# A three-helix minibinder on the HDOD domain of YuxH

The starting design was a 65-residue minibinder that set three helices against the largely helical HDOD domain of YuxH, an uncharacterized protein from Bacillus subtilis. All structures and binding changes here were predicted by computer rather than measured.

Target sequence: LSTHFYSYYELLNELSKEQPNIKRVTEYIERDLSLSYQILKFLNSSHSRLSQKIESIQQAIMLLGFNEIKRWIYILSFKDLSRKGHSSKHEIIKISLIRAKLCELLARKTSRPQPASYMLIGMFSLIDTLLHREIEEIVQELPLKDEVGQALLGHQNDYYQMLELVKLIESNNWDTCSELGNQLDKEEAY

Starting binder sequence: FDVQEVFRWFNVDVDDNEENNKLIKPFIYKVHHHDDDDDDESDKKALSIIKRIRRTLTRQLNEIL

Co-folded model of the target and the binder:
């Protein structure tokens, strides 16, 4: 794993607590100059309607909140891991991101607790393929909620079930459309 | 990929429709509890809605990547 991953590991563990300590979160981010720069650059560019530039990490945390910081760090972690994969990874990255968004969306629609955790099961669902490594090794190295890690390992829980549904929809959109169309009426007919 | 664009994409609402939600919720419940209920028409509608959402998400992501 990259140097950035170990910095994210301590940060993600703190952010996953029921009451994250803002001083600890600030310290973890500030120790990583690249991460500090990226967060400040993002906020100042994405929130250009702000009257003043955001100049401190504590201001950034207050503006985004802990949950959005955590989501940002997971996206950064996934990007960092995806750079270590093989050259044909563009489709795997695309599928992983679509799975992440759809898992979270469906969790929100069904009022599941912590819908953002469903983003993680989708996002990392092909990480073993992307890295050509055993999923058991990767799960041990990622600071994932236990139930999300267990789902990635194949244990049936709510996260596993949502991922499996999304994977079924994924295959039915392209590979089995004609057979599914016979059962559900083809979309083109309507 | 650009983390900023992907982060924004995660925050886009794609289908905030209460009628669709009324179909999707029971469908997901049946699939997760292995219910072989004979309500196939409602299941077909729910599946069609989810497939449309996935296609929309795919098109949006293709513009970013």
């Amino acid at each position: 794993l990259s140097t950035h991953f170990y910095s994210y590991y301590e940060l993600l563990n703190e952010l996953s607590k029921e009451q994250p300590n803002i001083k600890r979160v600030t310290e973890y981010i500030e120790r990583d100059l690249s991460l500090s720069y990226q967060i400040l650059k993002f906020l100042n560019s994405s929130h250009s309607r702000l009257s003043q530039k955001i100049e401190s990490i504590q201001q950034a945390i207050m503006l985004l909140g802990f949950n959005e910081i955590k989501r940002w760090i997971y996206i950064l972690s996934f990007k960092d891991l995806s750079r270590k994969g093989h050259s044909s990874k563009h489709e795997i990255i695309k599928i992983s991101l679509i799975r992440a968004k759809l898992c979270e969306l469906l969790a929100r629609k069904t009022s599941r607790p912590q819908p953002a955790s469903y983003m993680l099961i989708g996002m990392f669902s092909l990480i073993d393929t992307l890295l050509h490594r055993e999923i058991e090794e990767i799960v041990q190295e990622l600071p994932l909620k236990d139930e999300v890690g267990q789902a990635l390992l194949g244990h049936q829980n709510d996260y596993y079930q949502m991922l499996e549904l999304v994977k079924l929809i994924e295959s039915n959109n392209w590979d089995t459309c004609s057979e599914l169309g016979n059962q559900l009426d083809k979309e083109e007919a309507y | 990929f650009d983390v900023q664009e992907v982060f924004r994409w995660f925050n886009v609402d794609v289908d905030d429709n209460e009628e669709n939600n009324k179909l999707i919720k029971p469908f997901i419940y049946k699939v997760h509890h292995h219910d072989d209920d004979d309500d196939d028409e409602s299941d077909k509608k729910a599946l069609s809605i989810i497939k449309r959402i996935r296609r929309t998400l795919t098109r949006q992501l293709n513009e970013i990547l």

In the binder's first helix, Phe7 lay against target Phe42, Trp72 and Ile75, while Phe10 sat among target Ile75, Leu97, Ala100, Lys101, Met119 and Met123. The second helix ran from target Lys109 toward Gln161 and Leu165. The third laid Ile50, Leu57 and Leu61 along the target helix spanning Lys94 to Leu106. Each mutant was made from the running best and compared with it.

## The central helix and its flanks

K44W+L57W replaced binder Lys44, which had no stable partner, and Leu57, which touched target Lys101 and Leu102. Predicted affinity was lower. Trp57 added target Leu105 and Trp44 reached target Asp175, but backbone hydrogen bonds elsewhere were lost. A bulky ring at 57 may have disturbed the fit, although neither mutation was tested alone.

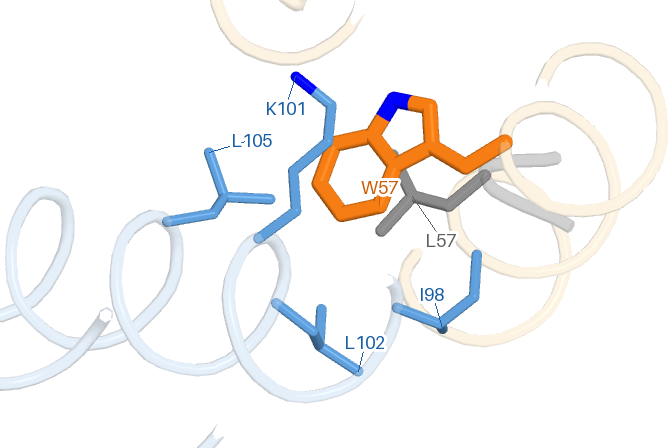
L57W beside target Ile98, Lys101, Leu102 and Leu105, with the old side chain gray, the new one orange and target residues blue. Only one of the repeated predictions is pictured each time, with dashes for its possible hydrogen bonds; a bond that most other predictions lack is treated as absent in the text.

F7Y+K44W+R55N+T58M changed binder Phe7 beside target Glu68 and Trp72, Thr58 on target Ile98, and the unengaged Lys44 and Arg55. It scored level with the start and was not kept. Tyr7 hydrogen-bonded to target Glu68, Trp44 lay near target Leu180, and Met58 stayed on target Ile98. Any benefits were apparently small or offset.

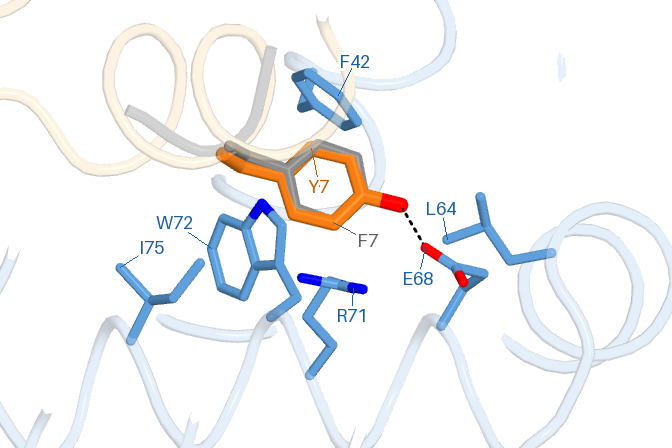
F7Y among target Phe42, Glu68, Arg71, Trp72 and Ile75.

H32F+K44R+L47I+N62D altered binder His32, hydrogen-bonded to target Arg112 and Gln161, and Asn62, hydrogen-bonded to target Lys94. Lys44 was free, and Leu47 grazed target Ile169. Predicted affinity hardly moved, so the start remained the running best. Phe32 traded hydrogen bonds for packing, Ile47 reached target Trp174, and Arg44 and Asp62 formed salt bridges. Such bridges compete with water, which may have limited their value.

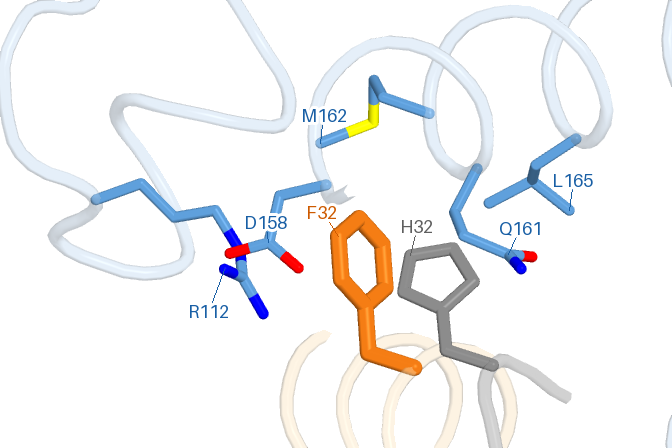
H32F beside target Arg112, Asp158, Gln161 and Met162.

## Around target Glu68, Lys79 and Lys109

F7Y+N11K changed binder Phe7, on the patch around target Trp72, and Asn11, which only brushed target Glu68, Arg71 and Lys101. The pair scored above the start and became the running best. Target Glu68 now received a hydrogen bond from Tyr7 and a salt bridge from Lys11, plausibly outweighing the lysine's closeness to the positive target Arg71. F7Y had already appeared in a neutral mutant, which hinted that Lys11 or the pairing mattered.

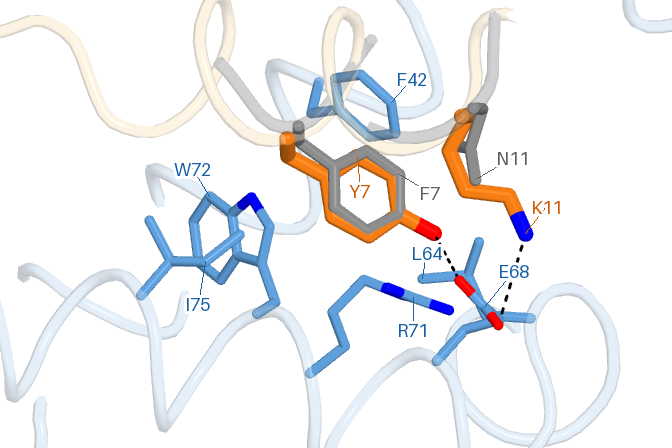
F7Y+N11K with target Phe42, Glu68, Arg71 and Trp72.

Q4N+W9F+D15P+N21D replaced binder Gln4 on target Phe42, Trp9 on target Leu97 and Lys101, and Asp15 and Asn21, both bonded to target Lys109. This mutant scored below the running best. Asn4 hydrogen-bonded to target Trp72 and Asp21 paired with target Lys109, but Phe9 lost target Leu97 and Pro15 held nothing. Proline has neither a charge nor a backbone NH, making it a plausible culprit.

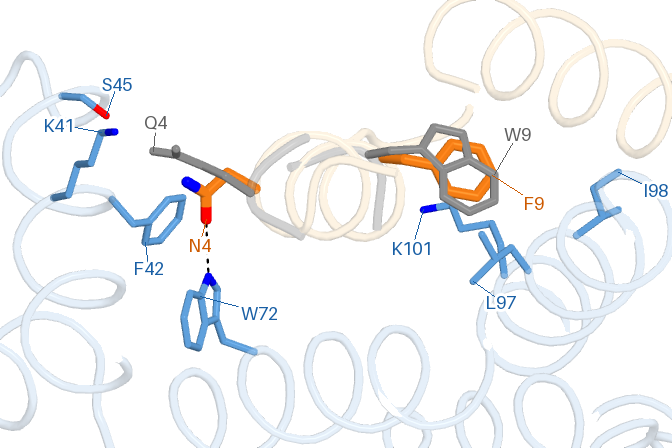
Q4N+W9F with target Phe42, Trp72, Leu97 and Lys101.

W9F+N21D+K44R+L47I repeated two of those mutations and changed the binder's free Lys44 and its Leu47, now on target Ile169 and Trp174. Predicted affinity was about the same, and nothing was carried forward. Phe9 again lost target Leu97, Asp21 again formed its salt bridge, and Ile47 kept leucine's partners. This turned suspicion for the previous loss toward D15P or Q4N.

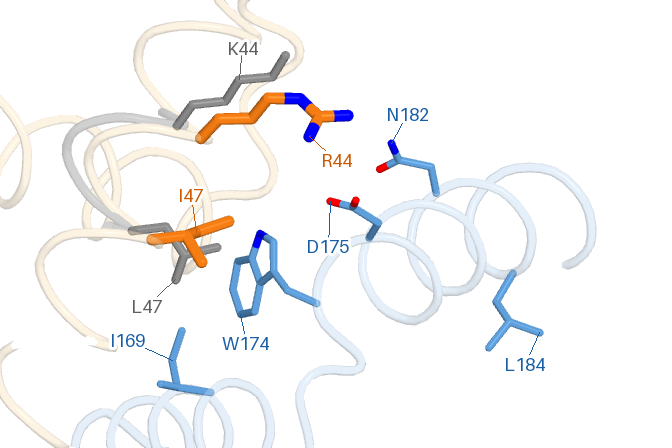
L47I+K44R near target Ile169, Trp174 and Asp175.

F1M+K44R+K51R+E63P removed binder Phe1 from target Phe78, Lys79 and Ile93. Lys51 had only skimmed target Ile169 and Asn172, while Lys44 and Glu63 had no lasting partners. Predicted affinity was higher, and all four mutations were kept. Met1 retained only target Lys79, the other new residues gained no partners, and binder Leu65 reached target Leu97. These contacts did not explain the improvement.

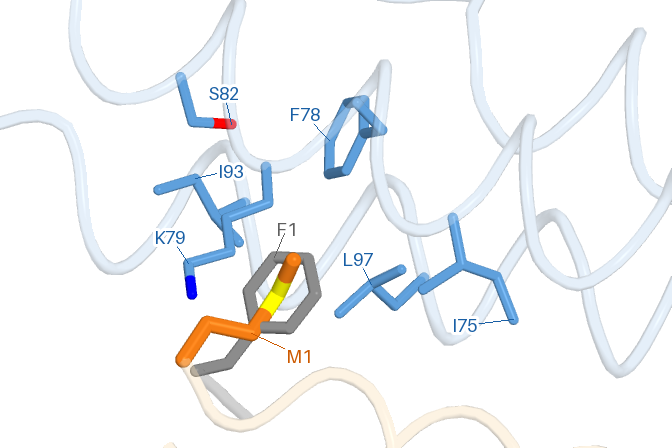
F1M beside target Phe78, Lys79 and Ile93.

## Target Phe42 and the Gln161 to Leu168 surface

Q4N+H32F shortened binder Gln4 on target Phe42 and replaced His32, the hydrogen-bonding partner of target Arg112 and Gln161. It scored alongside the running best, which stayed in place. Asn4 bonded to target Trp72, while Phe32 lay against target Arg112, Asp158, Gln161 and Met162. Packing again seemed able to stand in for histidine's polar contacts.

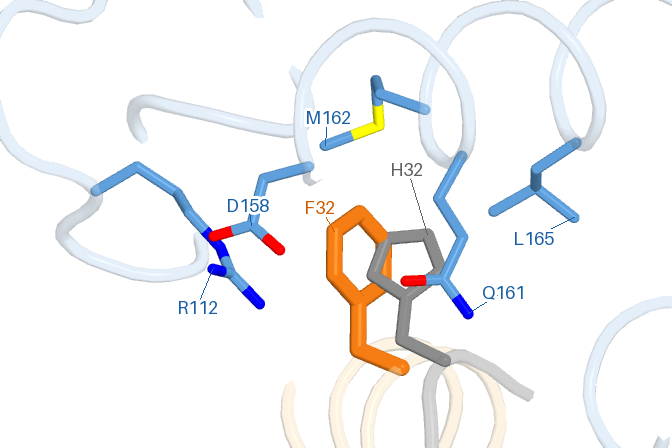
H32F with target Arg112, Asp158, Gln161 and Met162.

Q4N+N21D changed binder Gln4 on target Phe42 and Asn21, hydrogen-bonded to target Lys109. Predicted affinity held steady, and the pair was not kept. The hydrogen bond to target Trp72 and the salt bridge to target Lys109 both returned, apparently worth little overall. Of Q4N+W9F+D15P+N21D, only the proline had not appeared in a neutral mutant, which strengthened the case against it.

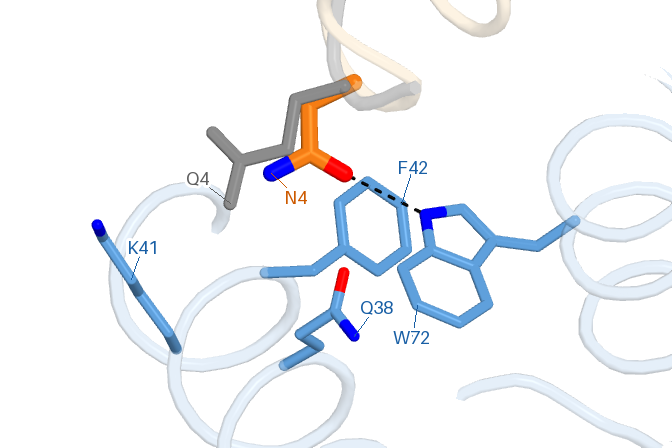
Q4N near target Gln38, Lys41, Phe42 and Trp72.

Q4N+N21D+V31F+L47I extended that pair to binder Val31, on target Leu165, and Leu47, lightly touching target Ile169. Predicted affinity was probably lower. The binder shifted, placing Phe31 on target Trp174 and leaving the other three new residues without stable partners. The displacement could account for a loss, but could not be traced to one mutation.

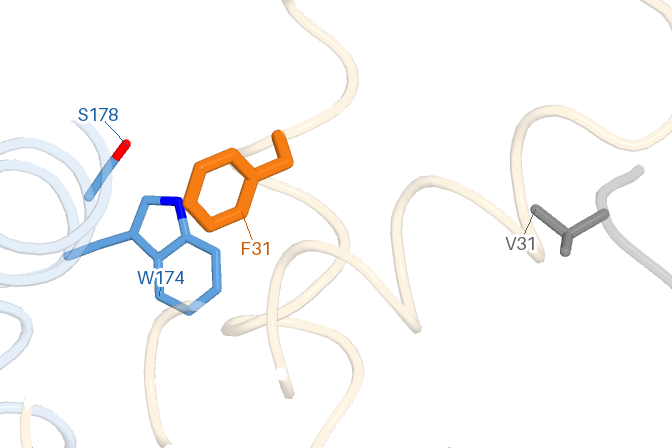
V31F near target Trp174 and Ser178, with the old binder superimposed on the new pose.

M1Y+Q4M+F10I+L57Y changed binder Met1 on target Lys79, Gln4 on target Phe42, Phe10 in its pocket by target Met119 and Met123, and Leu57 on target Lys101. The mutant scored far below the running best. It could not be placed reliably, so its contacts were unknown. Isoleucine may have underfilled the pocket, and tyrosine may have crowded position 57.

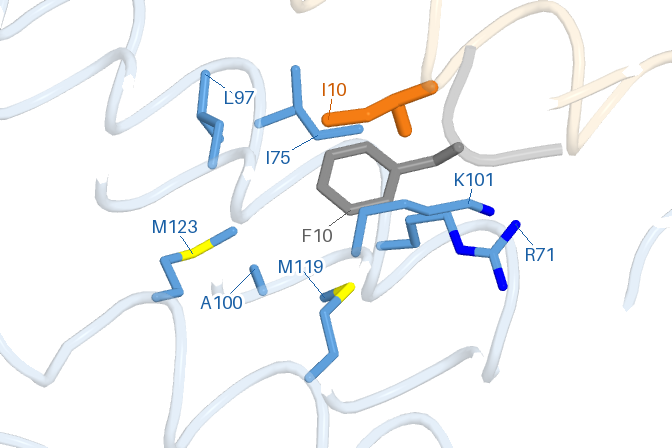
F10I among target Ile75, Leu97, Ala100, Met119 and Met123.

M1Y+Q4M+V14Q+R44N made the same two N-terminal mutations, beside target Lys79 and Phe42, and replaced binder Val14 on target Leu105 and the free Arg44. Predicted affinity was far lower. Yet Tyr1 gained hydrogen bonds to the target backbone, Met4 and Gln14 kept the old partners, and Asn44 bonded to target Trp174. A polar glutamine against leucine may have been costly, but the contacts left so large a drop unexplained.

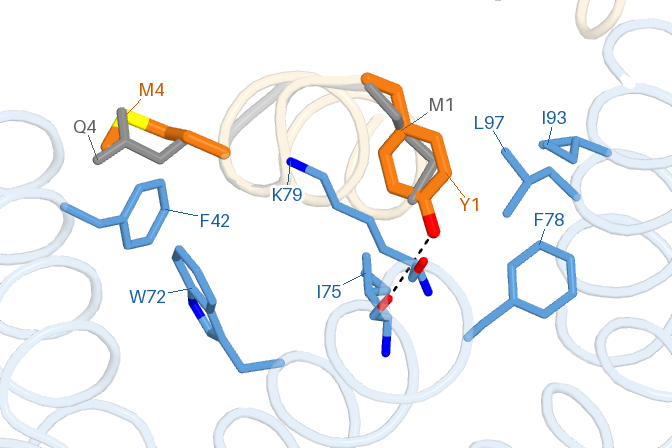
M1Y+Q4M with target Phe42, Ile75, Lys79 and Ile93.

R8L+H32L put leucines in place of binder Arg8, on target Phe42, and His32, bonded to target Arg112 and Gln161. It scored about even and was not retained. Leu8 added target His47, and Leu32 rested on target Arg112, Gln161 and Met162. Position 32 thus seemed to need neither hydrogen bonds nor a ring.

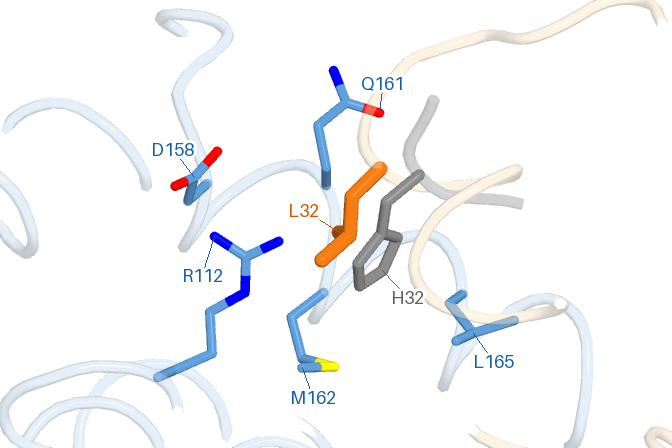
H32L beside target Arg112, Gln161 and Met162.

N21D+K25R+V31F+L57I changed binder Asn21 and Lys25, both at target Lys109, Val31 on target Leu165, and Leu57 on target Lys101. It scored above the running best and replaced it. Asp21 formed a salt bridge with target Lys109, whose backbone accepted a hydrogen bond from Arg25. Phe31 spread over target Glu164, Leu165 and Leu168, and Ile57 over target Ile98, Lys101 and Leu102. Broader packing and a firmer hold on the lysine may both have helped. No mutation was isolated, and Phe31 had settled elsewhere in the earlier, shifted mutant, so its value probably depended on context.

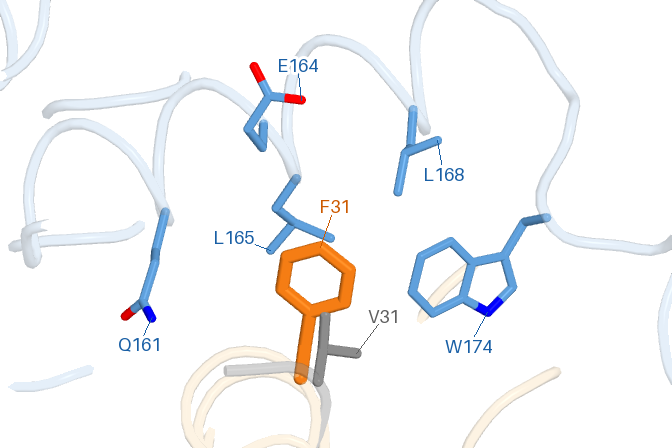
V31F with target Glu164, Leu165 and Leu168.

## From target Lys94 to Trp174

F27M+L61Q replaced binder Phe27 on target Leu165 and Leu61 on target Lys94, Leu97 and Ile98. Predicted affinity was much lower, and no trustworthy binding arrangement emerged. Glutamine likely suited that nonpolar patch poorly, since burying an amide costs its bonds to water, though losing the Phe27 ring could also have mattered.

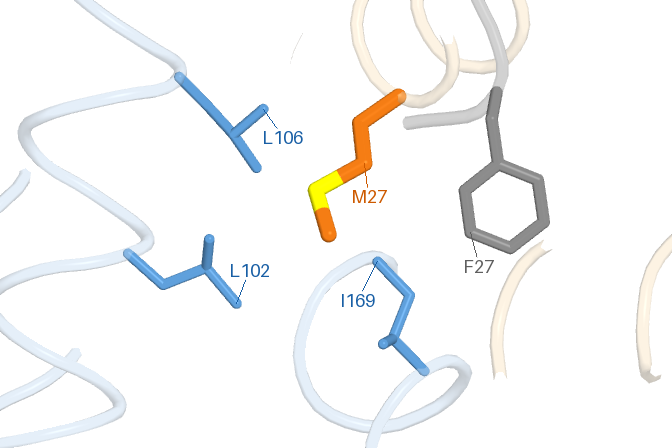
F27M near target Leu102, Leu106 and Ile169, with the old binder overlaid on the new pose.

R44N+L47W+R51H+L65S altered binder Arg44, which grazed target Leu184 and Asp185; Leu47, on target Ile169 and Trp174; Arg51, hydrogen-bonded to target Asn172; and Leu65, on target Lys94 and Leu97. It scored far below the running best, and its placement was uncertain. Tryptophan may have been too large where isoleucine had been tolerated, and serine offered little nonpolar surface.

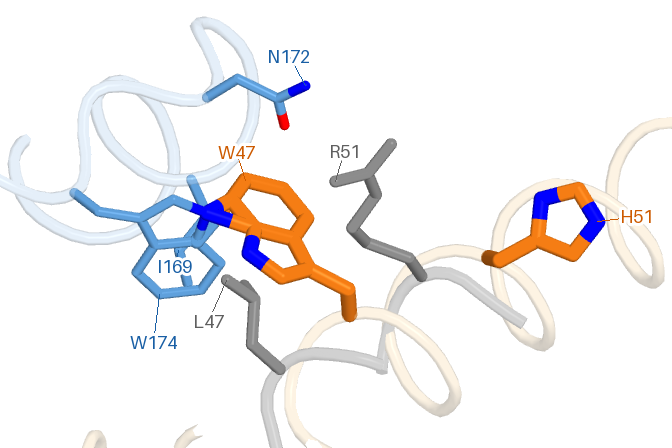
L47W+R51H near target Ile169, Asn172 and Trp174, with the old binder superimposed on the new pose.

F10Y+K11T+L47F+I57D changed the binder's pocket residue Phe10, Lys11 paired with target Glu68, Leu47 on target Ile169 and Trp174, and Ile57 on target Ile98, Lys101 and Leu102. Predicted affinity was far lower, with no dependable structure to inspect. A buried charge at 57, a hydroxyl in the pocket, extra bulk at 47 and the missing salt bridge were all plausible causes.

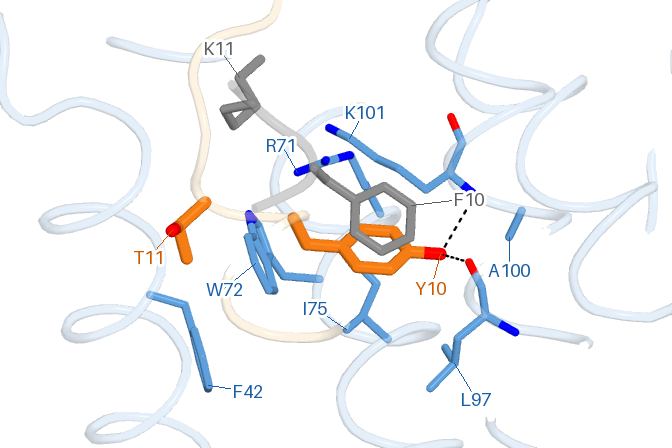
F10Y+K11T with target Arg71, Ile75, Leu97 and Lys101.

Q4D+H32F+P63A+I64V changed binder Gln4 on target Phe42, His32 at target Arg112 and Gln161, and the unengaged Pro63 and Ile64. Predicted affinity was essentially unchanged, and the running best stood. Asp4 hydrogen-bonded to target Trp72, Phe32 packed as before, and Ala63 and Val64 stayed free, suggesting tolerant positions.

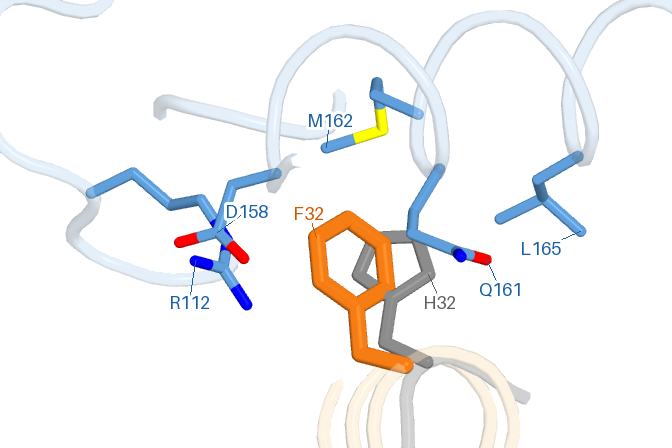
H32F among target Arg112, Asp158, Gln161 and Met162.

## The whole interface

The best design carried F1M+F7Y+N11K+N21D+K25R+V31F+K44R+K51R+L57I+E63P. Its predicted affinity was far higher than that of the start, and its interface was modelled with confidence.

Final binder sequence: MDVQEVYRWFKVDVDDNEENDKLIRPFIYKFHHHDDDDDDESDRKALSIIRRIRRTITRQLNPIL

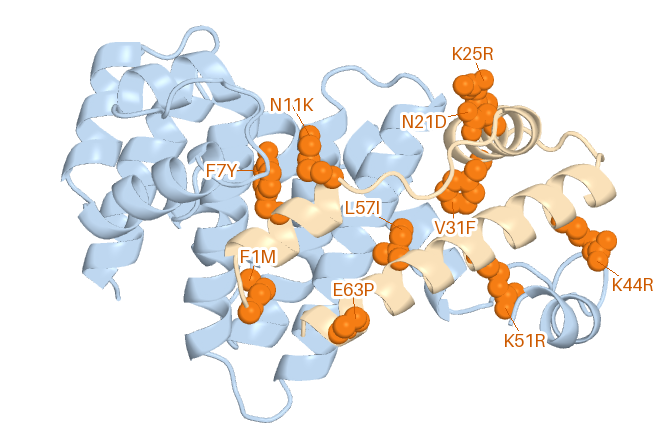
The final complex, with the target pale blue, the binder pale orange and side chains that differ from the start as orange spheres.

The predictions favored a nonpolar core, though the mutations came in groups and individual roles remained inferences. On the binder, this meant phenylalanine at 10 in the pocket by target Met119 and Met123, medium aliphatic side chains at 47, 57 and 61, and aromatic rings at 27 and, in a suitable context, 31 over target Leu165. Around that core they favored binder Tyr7 with Lys11 at target Glu68, and binder Asp15, Asp21 and Arg25 at target Lys109. Binder positions 32 and 63 accepted varied side chains.

The predictions disfavored combinations that replaced binder Phe10, put large rings at 47 or 57, introduced polar or charged groups at 14, 57, 61 or 65, or placed proline at 15. Extra hydrogen bonds and salt bridges at the rim often brought no predicted gain.